The target is a pollen protein of the Ole e 1 family from a plant of the daisy family, Asteraceae; the stretch used here may be a single domain of it. Some members of this family are well-known allergens.

Target sequence: MANYAAFMTLSLFTIILMSIADPVASRGNNAGSAGSSSSGEAFVVQGKVYCDPCRIQFPTKISYPIPNAKVVLVCRAREQSGESYNVEGTSDASGMYSITATGDHEEEICDVHVTESPDSKCPEVMDDERSARVSLTDKNGVRGNIRPANPIGFMVKEVDPRCKEILAEIGIIGL

The binder is a nanobody, a small single-domain antibody that usually grips its target through three loops, CDR1, CDR2 and CDR3.

Starting nanobody: QVQLVESGGGLVQPGRSLRLSCAASGYILGVELTAWYRQAPGKQRELVASIFTPSRIIYADSVKGRFTISRDNGKNTVYLQMNSLKPEDTAVYYCNVILDDYWGQGTQVTVSS

Modelled complex:
């Protein structure tokens, strides 16, 4: 089913029924890095976790990456609430995370969220979670299996004194 | 390894346009927080534009309306379209990945009769 479109293009290059151009997420084991043909697609969701000392939910020159932050990819059906597909990840030393997701989530809404900050100086979760939305399907014209997500993260409790001048320099005054 | 390479600079007459490119190599940046800065002779480096998402972009007042920053995730490249160039836009333009504080080598833009 999901591969009929690929099948059509294939038809000709057909052969390609082993259409392996892409990795295959596997249900049989945790070989999410590869996977065989018709078992579905594996996607790698990548993004960054950062601290916003200016509390504008936009990075500035004094923003910094947060390592060891727990993140969760959550996919839910558009019409229903309830059961969801959840995969956890953790940011590395550069604040980068990579989450492997299996299966086609064309009919779902997928977002990446942070949970609790590992940085006591930057404890407050940003409330614009929808900015980290990703599309986890191979039927949307996007090539390859990498799905970059917008940066997400945390804020300090009290705005850094440097922010007044920084925000003025970049014209954010009045947000 | 990560590398940022700026290109597209050159000498142009006032009123003309240039398009700068910042291509990254190494692991996928995707939605890295990328900015263009510039530094004119004898001046400090200043922000020109930054892109967080396609809908969350910042421009310096001096370029607003004339410059456009954009990103092509498929090519792992960020662009700066510079229209209506003025002599005061003359500078070395740098690509910067904000959170890692990582800089390219720069590309010279000279706007002169």
């Amino acid at each position: 089913m999901a591969n009929y479109a690929a099948f059509m293009t294939l038809s000709l290059f057909t052969i390609i029924l082993m259409s392996i151009a892409d990795p295959v997420a596997s249900r049989g084991n945790n070989a999410g890095s590869a996977g065989s043909s018709s078992s579905g697609e594996a996607f790698v969701v990548q993004g960054k976790v950062y601290c916003d000392p200016c509390r504008i939910q936009f990075p500035t020159k004094i923003s910094y990456p947060i390592p060891n932050a727990k993140v969760v990819l959550v996919c839910r059906a558009r019409e229903q609430s309830g059961e969801s597909y959840n995969v956890e990840g953790t940011s590395d030393a550069s604040g980068m995370y990579s989450i492997t997701a299996t299966g086609d989530h064309e009919e779902e809404i997928c977002d990446v969220h942070v949970t609790e900050s590992p940085d006591s100086k930057c404890p407050e979760v940003m409330d614009d979670e929808r900015s980290a939305r990703v599309s986890l399907t191979d039927k949307n014209g996007v090539r390859g299996n990498i799905r970059p997500a917008n940066p997400i993260g945390f804020m300090v409790k009290e705005v850094d004194p440097r922010c007044k001048e920084i925000l003025a320099e970049i014209g954010i005054i009045g947000l | 390894q990560v590398q940022l390479v700026e290109s597209g600079g050159g000498l142009v007459q006032p009123g003309r346009s240039l398009r700068l490119s910042c291509a990254a190599s190494g692991y996928i940046l995707g939605v890295e927080l990328t900015a263009w800065y510039r530094q004119a002779p004898g001046k400090q480096r200043e922000l020109v534009a930054s892109i967080f998402t396609p809908s969350r972009i910042i421009y310096a007042d001096s370029v607003k309306g004339r410059f456009t920053i954009s990103r092509d995730n498929g090519k792992n490249t960020v662009y700066l379209q510079m229209n209506s160039l003025k002599p005061e836009d003359t500078a070395v333009y740098y690509c910067n990945v904000i959170l890692d504080d990582y800089w390219g080598q720069g590309t010279q833009v000279t706007v002169s009769s």

Residues are numbered sequentially along each chain as shown, not by an antibody scheme. Every structure and every binding outcome below came from a structure prediction model; none was measured in a laboratory.

The site on the target is mostly greasy. Phe58, Pro59 and Pro151 sit in loops, Pro148 lies on a strand, and Ile170 and Ile172 come from near the end of the chain. Polar character comes from Asn150, Tyr50, Ser63 and Tyr64, and positive charge from Lys48.

In the starting model, the binder's CDR1 placed Val31 against the target's Pro148, Leu33 against Pro59 and Pro151, and Glu32 in a salt bridge with Lys48. In CDR2, Phe52 touched the target's Phe58, Pro59 and Pro151, Thr53 met Asn150, Arg56 lay on Phe58, and Ile58 reached Phe58, Ile170 and Ile172. In CDR3, Leu99 nestled among Lys48, Tyr50, Ser63 and Tyr64, while Asp100 formed a second salt bridge with Lys48.

Each candidate below was compared with the best design so far, called the baseline.

### R56P + L99P

The binder with R56P + L99P was predicted to underperform the baseline by a wide margin, so the baseline stayed put. Arg56 had rested on the target's Phe58, and Leu99 had filled the space between Lys48, Tyr50, Ser63 and Tyr64. The model found no reliable placement for the new binder, so neither proline has contacts to read. Proline is rigid, and it may have disturbed the loops, but the two mutations can't be separated.

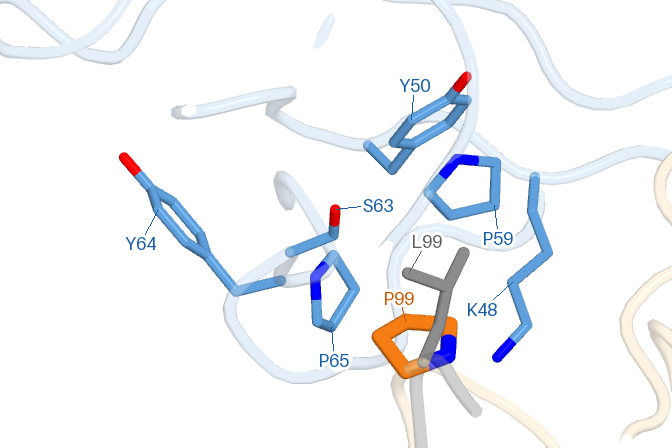
Close-up of L99P laid onto the earlier pose, with the old side chain in gray, the new one in orange and the target's Lys48, Tyr50, Pro59, Ser63, Tyr64 and Pro65 in blue. Only one of the repeated predictions is pictured each time, with dashes for its possible hydrogen bonds; only those that persist from model to model count as bonds in the text.

### F52Y + L99G

The binder bearing F52Y + L99G was predicted to stick to the target far worse than the baseline, which was kept. Phe52 had covered the target's Phe58, Pro59 and Pro151. Tyrosine keeps the ring and adds a hydroxyl, whereas glycine at 99 removes a whole side chain. That lost greasy surface may have mattered, but again the model gave no dependable pose, and the pair leaves the blame open.

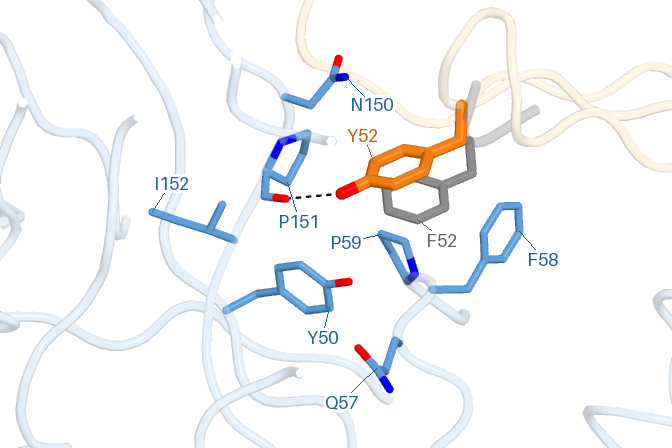
Close-up of F52Y beside the target's Tyr50, Gln57, Phe58, Pro59, Asn150, Pro151 and Ile152.

### T53L + I58L

Quick pass on T53L + I58L: predicted to hurt binding badly, leaving the baseline unchanged. Thr53 had touched the target's Asn150, and Ile58 had sat against Phe58, Ile170 and Ile172. Leucine at 58 is as greasy as isoleucine but branches differently, while leucine at 53 puts an oily side chain where a polar one had been. Either could have been the problem; with no trustworthy pose, the contacts can't say which.

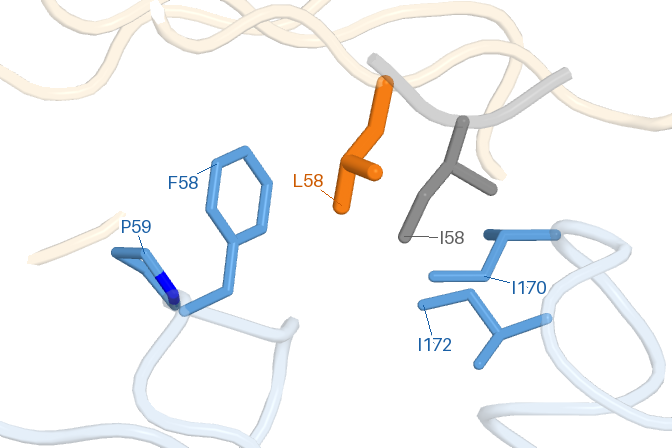
Close-up of I58L beside the target's Phe58, Pro59, Ile170 and Ile172.

### L33A + R56Y

With L33A + R56Y in place, predicted binding to the target was stronger than for the baseline, and this candidate became the new baseline. Ala33 kept contact with the target's Pro59 but gave up Pro151. Tyr56 stayed on Phe58, as Arg56 had, and its side chain added a hydrogen bond to the backbone of Ile56.

There were changes elsewhere too. The binder's Val31 now reached Lys48, and Ile98 reached Pro59 and Thr60, while Glu32 lost its salt bridge and Leu99 lost Tyr64. An aromatic side chain is a natural neighbor for Phe58, which may have helped, but the two mutations share the credit.

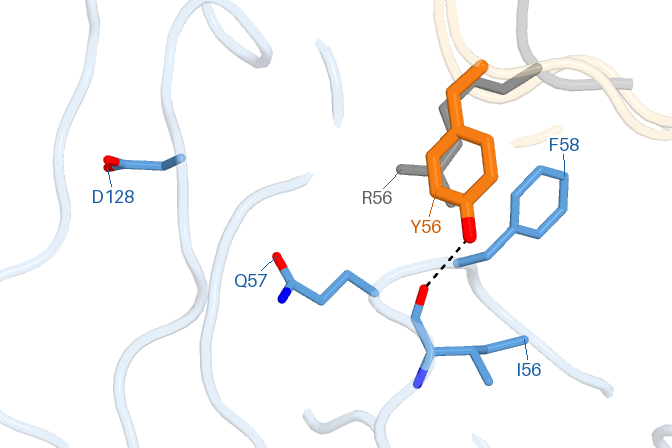
Close-up of R56Y beside the target's Ile56, Gln57, Phe58 and Asp128.

### V31S + Y56R

The thing to know about V31S + Y56R is that it was predicted to weaken the interaction with the target, so the baseline was retained. Val31 had touched the target's Gln46, Gly47, Lys48, Met96 and Pro148; Ser31 kept only Gly47. Arg56 held on to Phe58 and swapped the hydrogen bond at Ile56's backbone for one at Gln57's.

The binder also settled differently, with Tyr27 now hydrogen-bonded to Lys48 and Glu32 back in its salt bridge. Those gains evidently didn't compensate. Serine's small, polar side chain is probably a poorer match for Met96 and Pro148, though Y56R may have contributed.

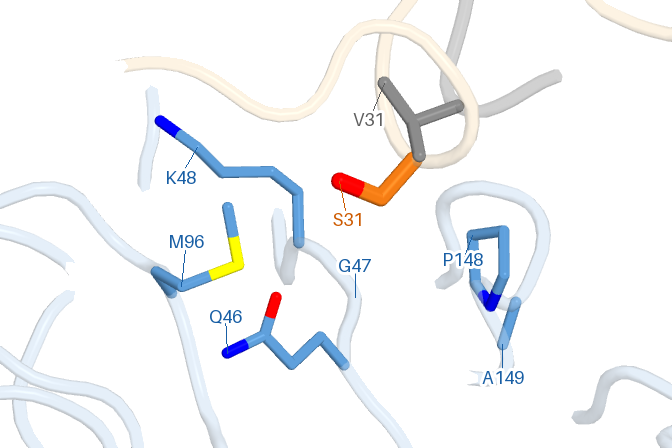
Close-up of V31S beside the target's Gln46, Gly47, Lys48, Met96, Pro148 and Ala149.

### G30R + L99I

Annotation for G30R + L99I: predicted to be strongly affinity-reducing, with no change of baseline. Gly30 had only grazed the target's Pro148, Ala149 and Asn150. Leu99 was by now in contact with Lys48, Tyr50, Pro59, Ser63 and Pro151. The model offered no reliable pose. Isoleucine is just as greasy as leucine, so if L99I was at fault, shape must matter too; the large, charged arginine is an equally good suspect.

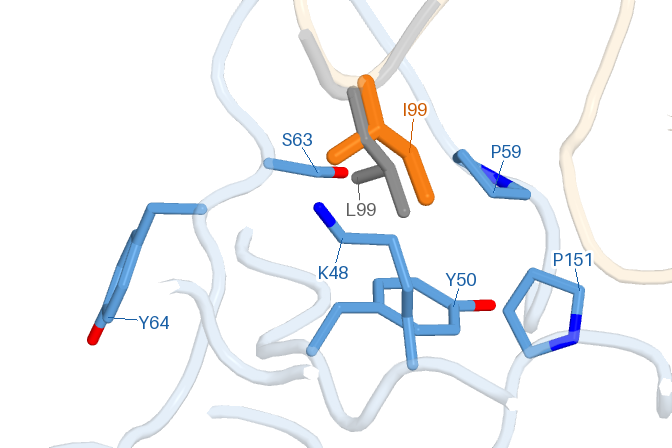
Close-up of L99I laid onto the earlier pose, beside the target's Lys48, Tyr50, Pro59, Ser63, Tyr64 and Pro151.

### Y27R + Y56A

The binder with Y27R + Y56A was predicted to match the baseline, more or less, and was not carried forward. Arg27 brought a positive charge close to the target's Lys48, normally an unfavorable pairing. Ala56 still touched Phe58 but lost the hydrogen bond to Ile56's backbone.

Against that, the binder's Glu32 regained its salt bridge with Lys48, while Val31 lost Lys48 and Leu99 lost Pro151. The gains and losses may have roughly cancelled. Tyr56 therefore looks helpful at most, not indispensable.

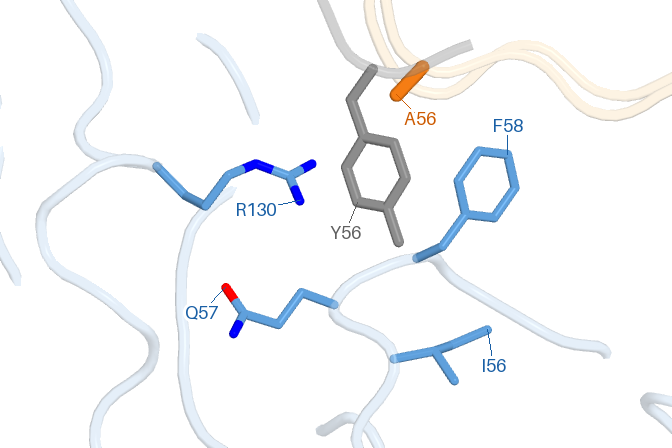
Close-up of Y56A beside the target's Ile56, Gln57, Phe58 and Arg130.

### A33M + P54H

The binder bearing A33M + P54H was predicted to stick to the target far worse than the baseline, which remained in place. On contacts alone this is surprising: Met33 touched both Phe58 and Pro59 of the target, where Ala33 had touched only Pro59. Position 54 had no steady contact before or after. The whole binder moved, however, and methionine's extra bulk may have forced that shift. The contacts don't settle it.

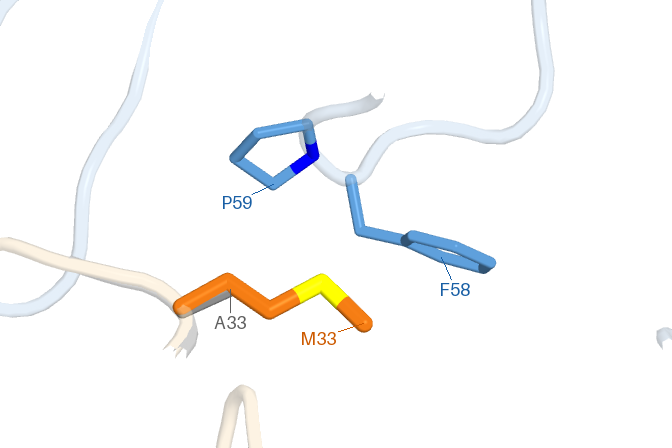
Close-up of A33M, with the old binder laid onto the new pose, beside the target's Phe58 and Pro59.

### Y56V + L99P

Quick pass on Y56V + L99P: predicted to hurt binding severely, so the baseline held. Tyr56 had offered its hydrogen bond to Ile56's backbone and its contact with the target's Phe58, and Leu99 its broad greasy contact. No dependable pose emerged. Since Y56A had come out about even, losing the tyrosine seems an unlikely sole cause, and rigid proline at 99 is the likelier one.

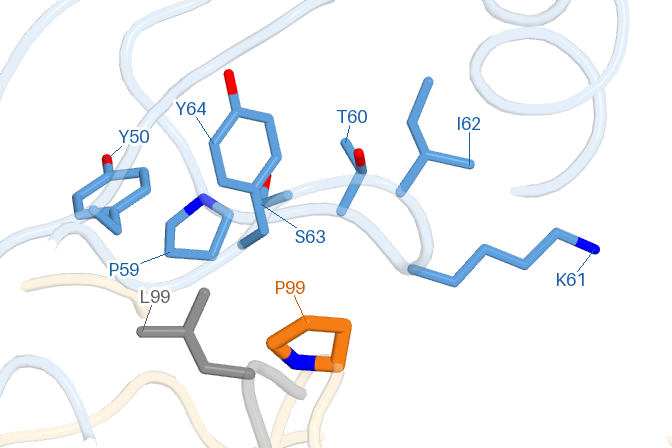
Close-up of L99P laid onto the earlier pose, beside the target's Tyr50, Pro59, Thr60, Lys61, Ile62, Ser63 and Tyr64.

### T53V + P54A

With T53V + P54A in place, predicted binding to the target was far weaker than for the baseline, which stayed. Thr53 had touched the target's Asn150; Pro54 had no steady contact. Valine is close to threonine in size but lacks the hydroxyl, so a polar side chain may be preferred beside polar Asn150. Replacing Pro54 could also have loosened the loop, and there was no reliable pose to decide between them.

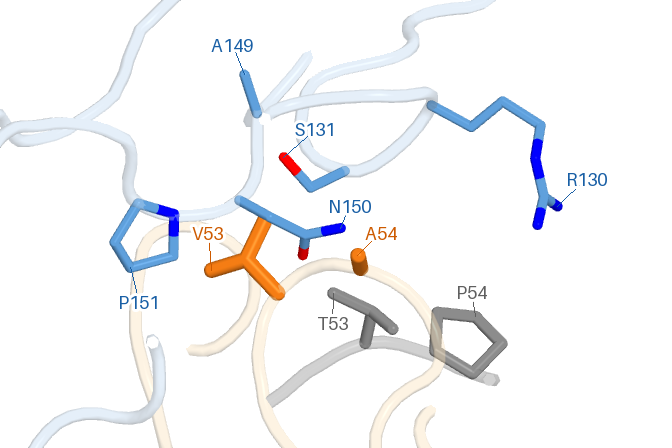
Close-up of T53V and P54A laid onto the earlier pose, beside the target's Arg130, Ser131, Ala149, Asn150 and Pro151.

### F52G + D100Y

The thing to know about F52G + D100Y is that it was predicted to weaken the interaction with the target drastically; the baseline was unchanged. Phe52 had covered Tyr50, Phe58, Pro59 and Pro151, and glycine has no side chain to do so. Asp100 had paired its negative charge with the target's Lys48, and tyrosine carries no such charge. Both losses plausibly hurt, but the model found no firm pose and the shares are unknown.

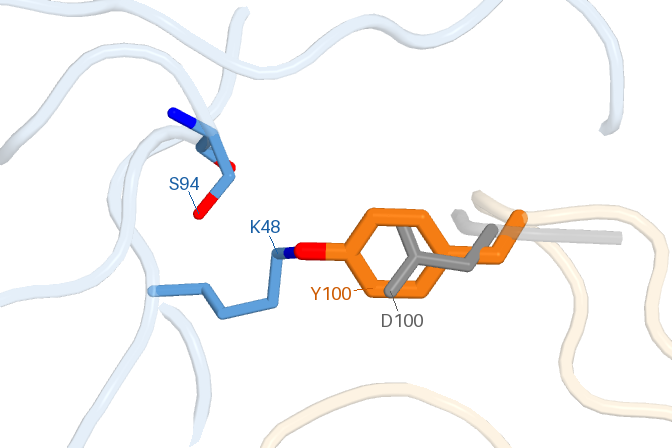
Close-up of D100Y laid onto the earlier pose, beside the target's Lys48 and Ser94.

### G30Y + I58F

Annotation for G30Y + I58F: predicted to be strongly affinity-reducing, and the baseline carried on. Gly30 sat lightly by the target's Pro148, Ala149 and Asn150, and Ile58 lay against Phe58 and Ile170. Both replacements are much larger, and the interface may have had no room for them. No trustworthy pose was available to check, and size alone would not explain the earlier trouble with T53L + I58L.

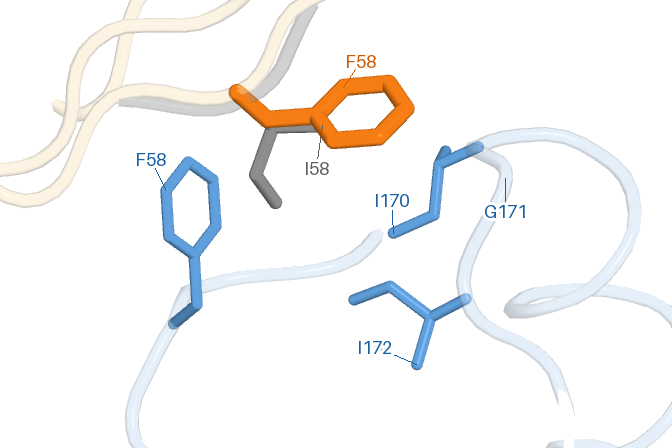
Close-up of I58F laid onto the earlier pose, beside the target's Phe58, Ile170, Gly171 and Ile172.

### T34V + F52Q

The binder with T34V + F52Q was predicted to outbind the baseline and replaced it. Gln52 still touched the target's Phe58, Pro59 and Pro151, and its side chain added hydrogen bonds to Tyr50 and to the backbone of Gln57. Phenylalanine can't make such bonds with its side chain, which may explain the gain.

Elsewhere, the binder's Glu32 recovered its salt bridge with Lys48, and Leu99 traded Pro151 for Tyr64. Position 34 had no steady target contact either way, so any effect of T34V would be indirect, and it can't be ruled out.

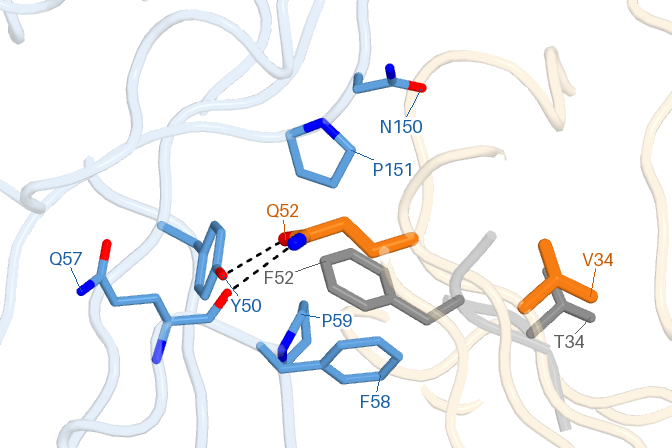
Close-up of F52Q and T34V beside the target's Tyr50, Gln57, Phe58, Pro59, Asn150 and Pro151.

### V31S + Q52F

The binder bearing V31S + Q52F was predicted to stick to the target far worse than the baseline, which was kept. Q52F restored the earlier phenylalanine, giving up a side chain able to hydrogen-bond with Tyr50 and Gln57's backbone. V31S replaced a greasy residue that had touched the target's Gln46, Gly47, Met96 and Pro148. Both changes plausibly cost something, but no reliable pose shows how much each did.

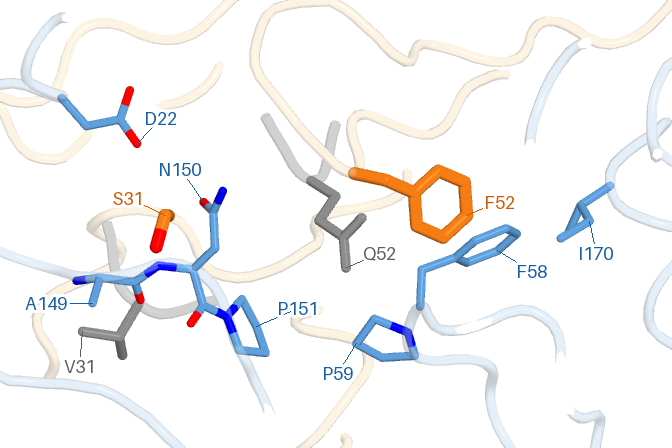
Close-up of V31S and Q52F beside the target's Asp22, Phe58, Pro59, Ala149, Asn150, Pro151 and Ile170.

### V31G + I58V

Quick pass on V31G + I58V: predicted to hurt binding heavily, with the baseline retained. Gly31 only skimmed the target's Pro148, Ala149, Asn150 and Pro151. Val58 kept Ile170 but lost Phe58. The binder's Glu32 also lost its salt bridge, and Gln52 both of its hydrogen bonds. Trimming greasy surface at two positions probably loosened the fit, though the pair can't be split.

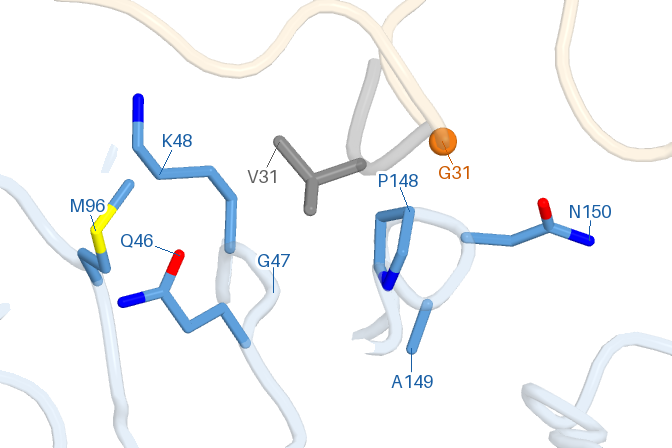
Close-up of V31G beside the target's Gln46, Gly47, Lys48, Met96, Pro148, Ala149 and Asn150.

### E32L + S50G

With E32L + S50G in place, predicted binding to the target was far weaker than for the baseline, which stood. Leu32 still touched the target's Lys48 but could not form the salt bridge Glu32 had made. Gly50 hardly reached Phe58, which Ser50 had contacted. The lost charge pairing is the most obvious cost, though S50G may have added to it.

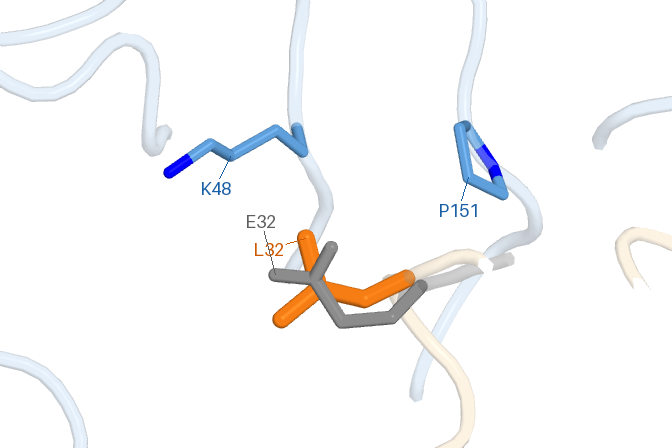
Close-up of E32L beside the target's Lys48 and Pro151.

### Y56N + I58W

The thing to know about Y56N + I58W is that it was predicted to weaken the interaction with the target greatly, so the baseline was not replaced. Asn56 lost the hydrogen bond to Ile56's backbone and most of the contact with Phe58. Trp58 kept Phe58 but exchanged Ile170 for Ile172. The binder shifted, and contacts from Val31 to Met96, Ser50 to Phe58 and Gln52 to Tyr50 disappeared. Tryptophan's bulk may have driven the shift, but Y56N came with it.

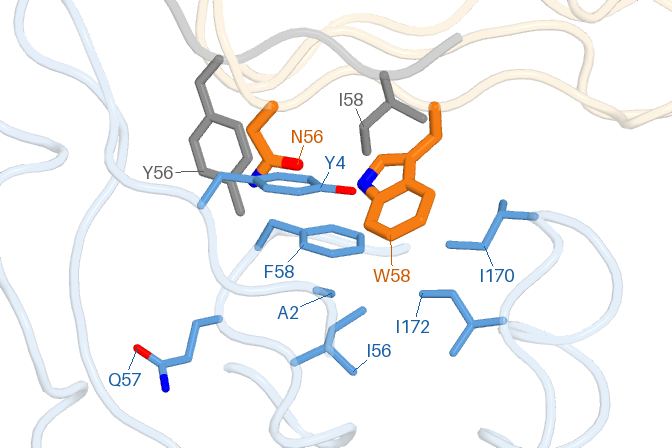
Close-up of I58W and Y56N beside the target's Ala2, Tyr4, Ile56, Gln57, Phe58, Ile170 and Ile172.

### The best design, and what this target wants

The overall best was the T34V + F52Q candidate, which also carries L33A and R56Y. It was predicted to bind far better than the starting nanobody, with a confidently modelled interface.

Final nanobody: QVQLVESGGGLVQPGRSLRLSCAASGYILGVEAVAWYRQAPGKQRELVASIQTPSYIIYADSVKGRFTISRDNGKNTVYLQMNSLKPEDTAVYYCNVILDDYWGQGTQVTVSS

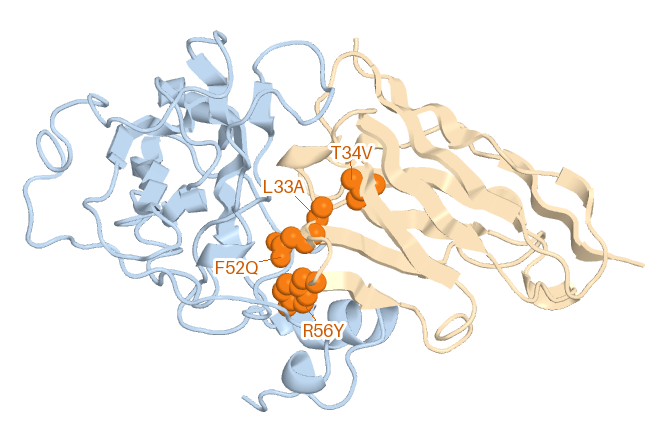
The whole final complex, with the target in pale blue, the binder in pale orange and the side chains that differ from the start as orange spheres.

The predictions favor a binder that covers the target's greasy patch snugly and answers its charged and polar spots. Because mutations came in pairs, most lessons about single positions are provisional.

Two binder positions look least tolerant. Leu99, set among Lys48, Tyr50, Pro59, Ser63 and Tyr64, was never replaced successfully: proline, glycine and isoleucine all came with large predicted losses. Ile58, against Phe58 and Ile170, fared the same with leucine, phenylalanine, valine and tryptophan. Keep both as they are.

At 31, a greasy side chain such as valine is favored near Met96 and Pro148; serine and glycine appeared only in weaker candidates. At 33, small alanine was in the improved design, and bulkier methionine in a much weaker one.

For Lys48, keep negative charge at 32 and 100, each tested only once. At 52, glutamine is favored for combining hydrogen bonds with contact to Phe58, Pro59 and Pro151. At 56, tyrosine is a good choice beside Phe58, but alanine came out about even in its pair, so there is some freedom. At 53, keep threonine by Asn150, since leucine and valine both accompanied large losses.

Finally, avoid proline in the contact loops at 56 and 99, and large side chains in place of Gly30. More contact is not automatically better: Met33 touched more of the target than Ala33, in a candidate predicted to bind far worse.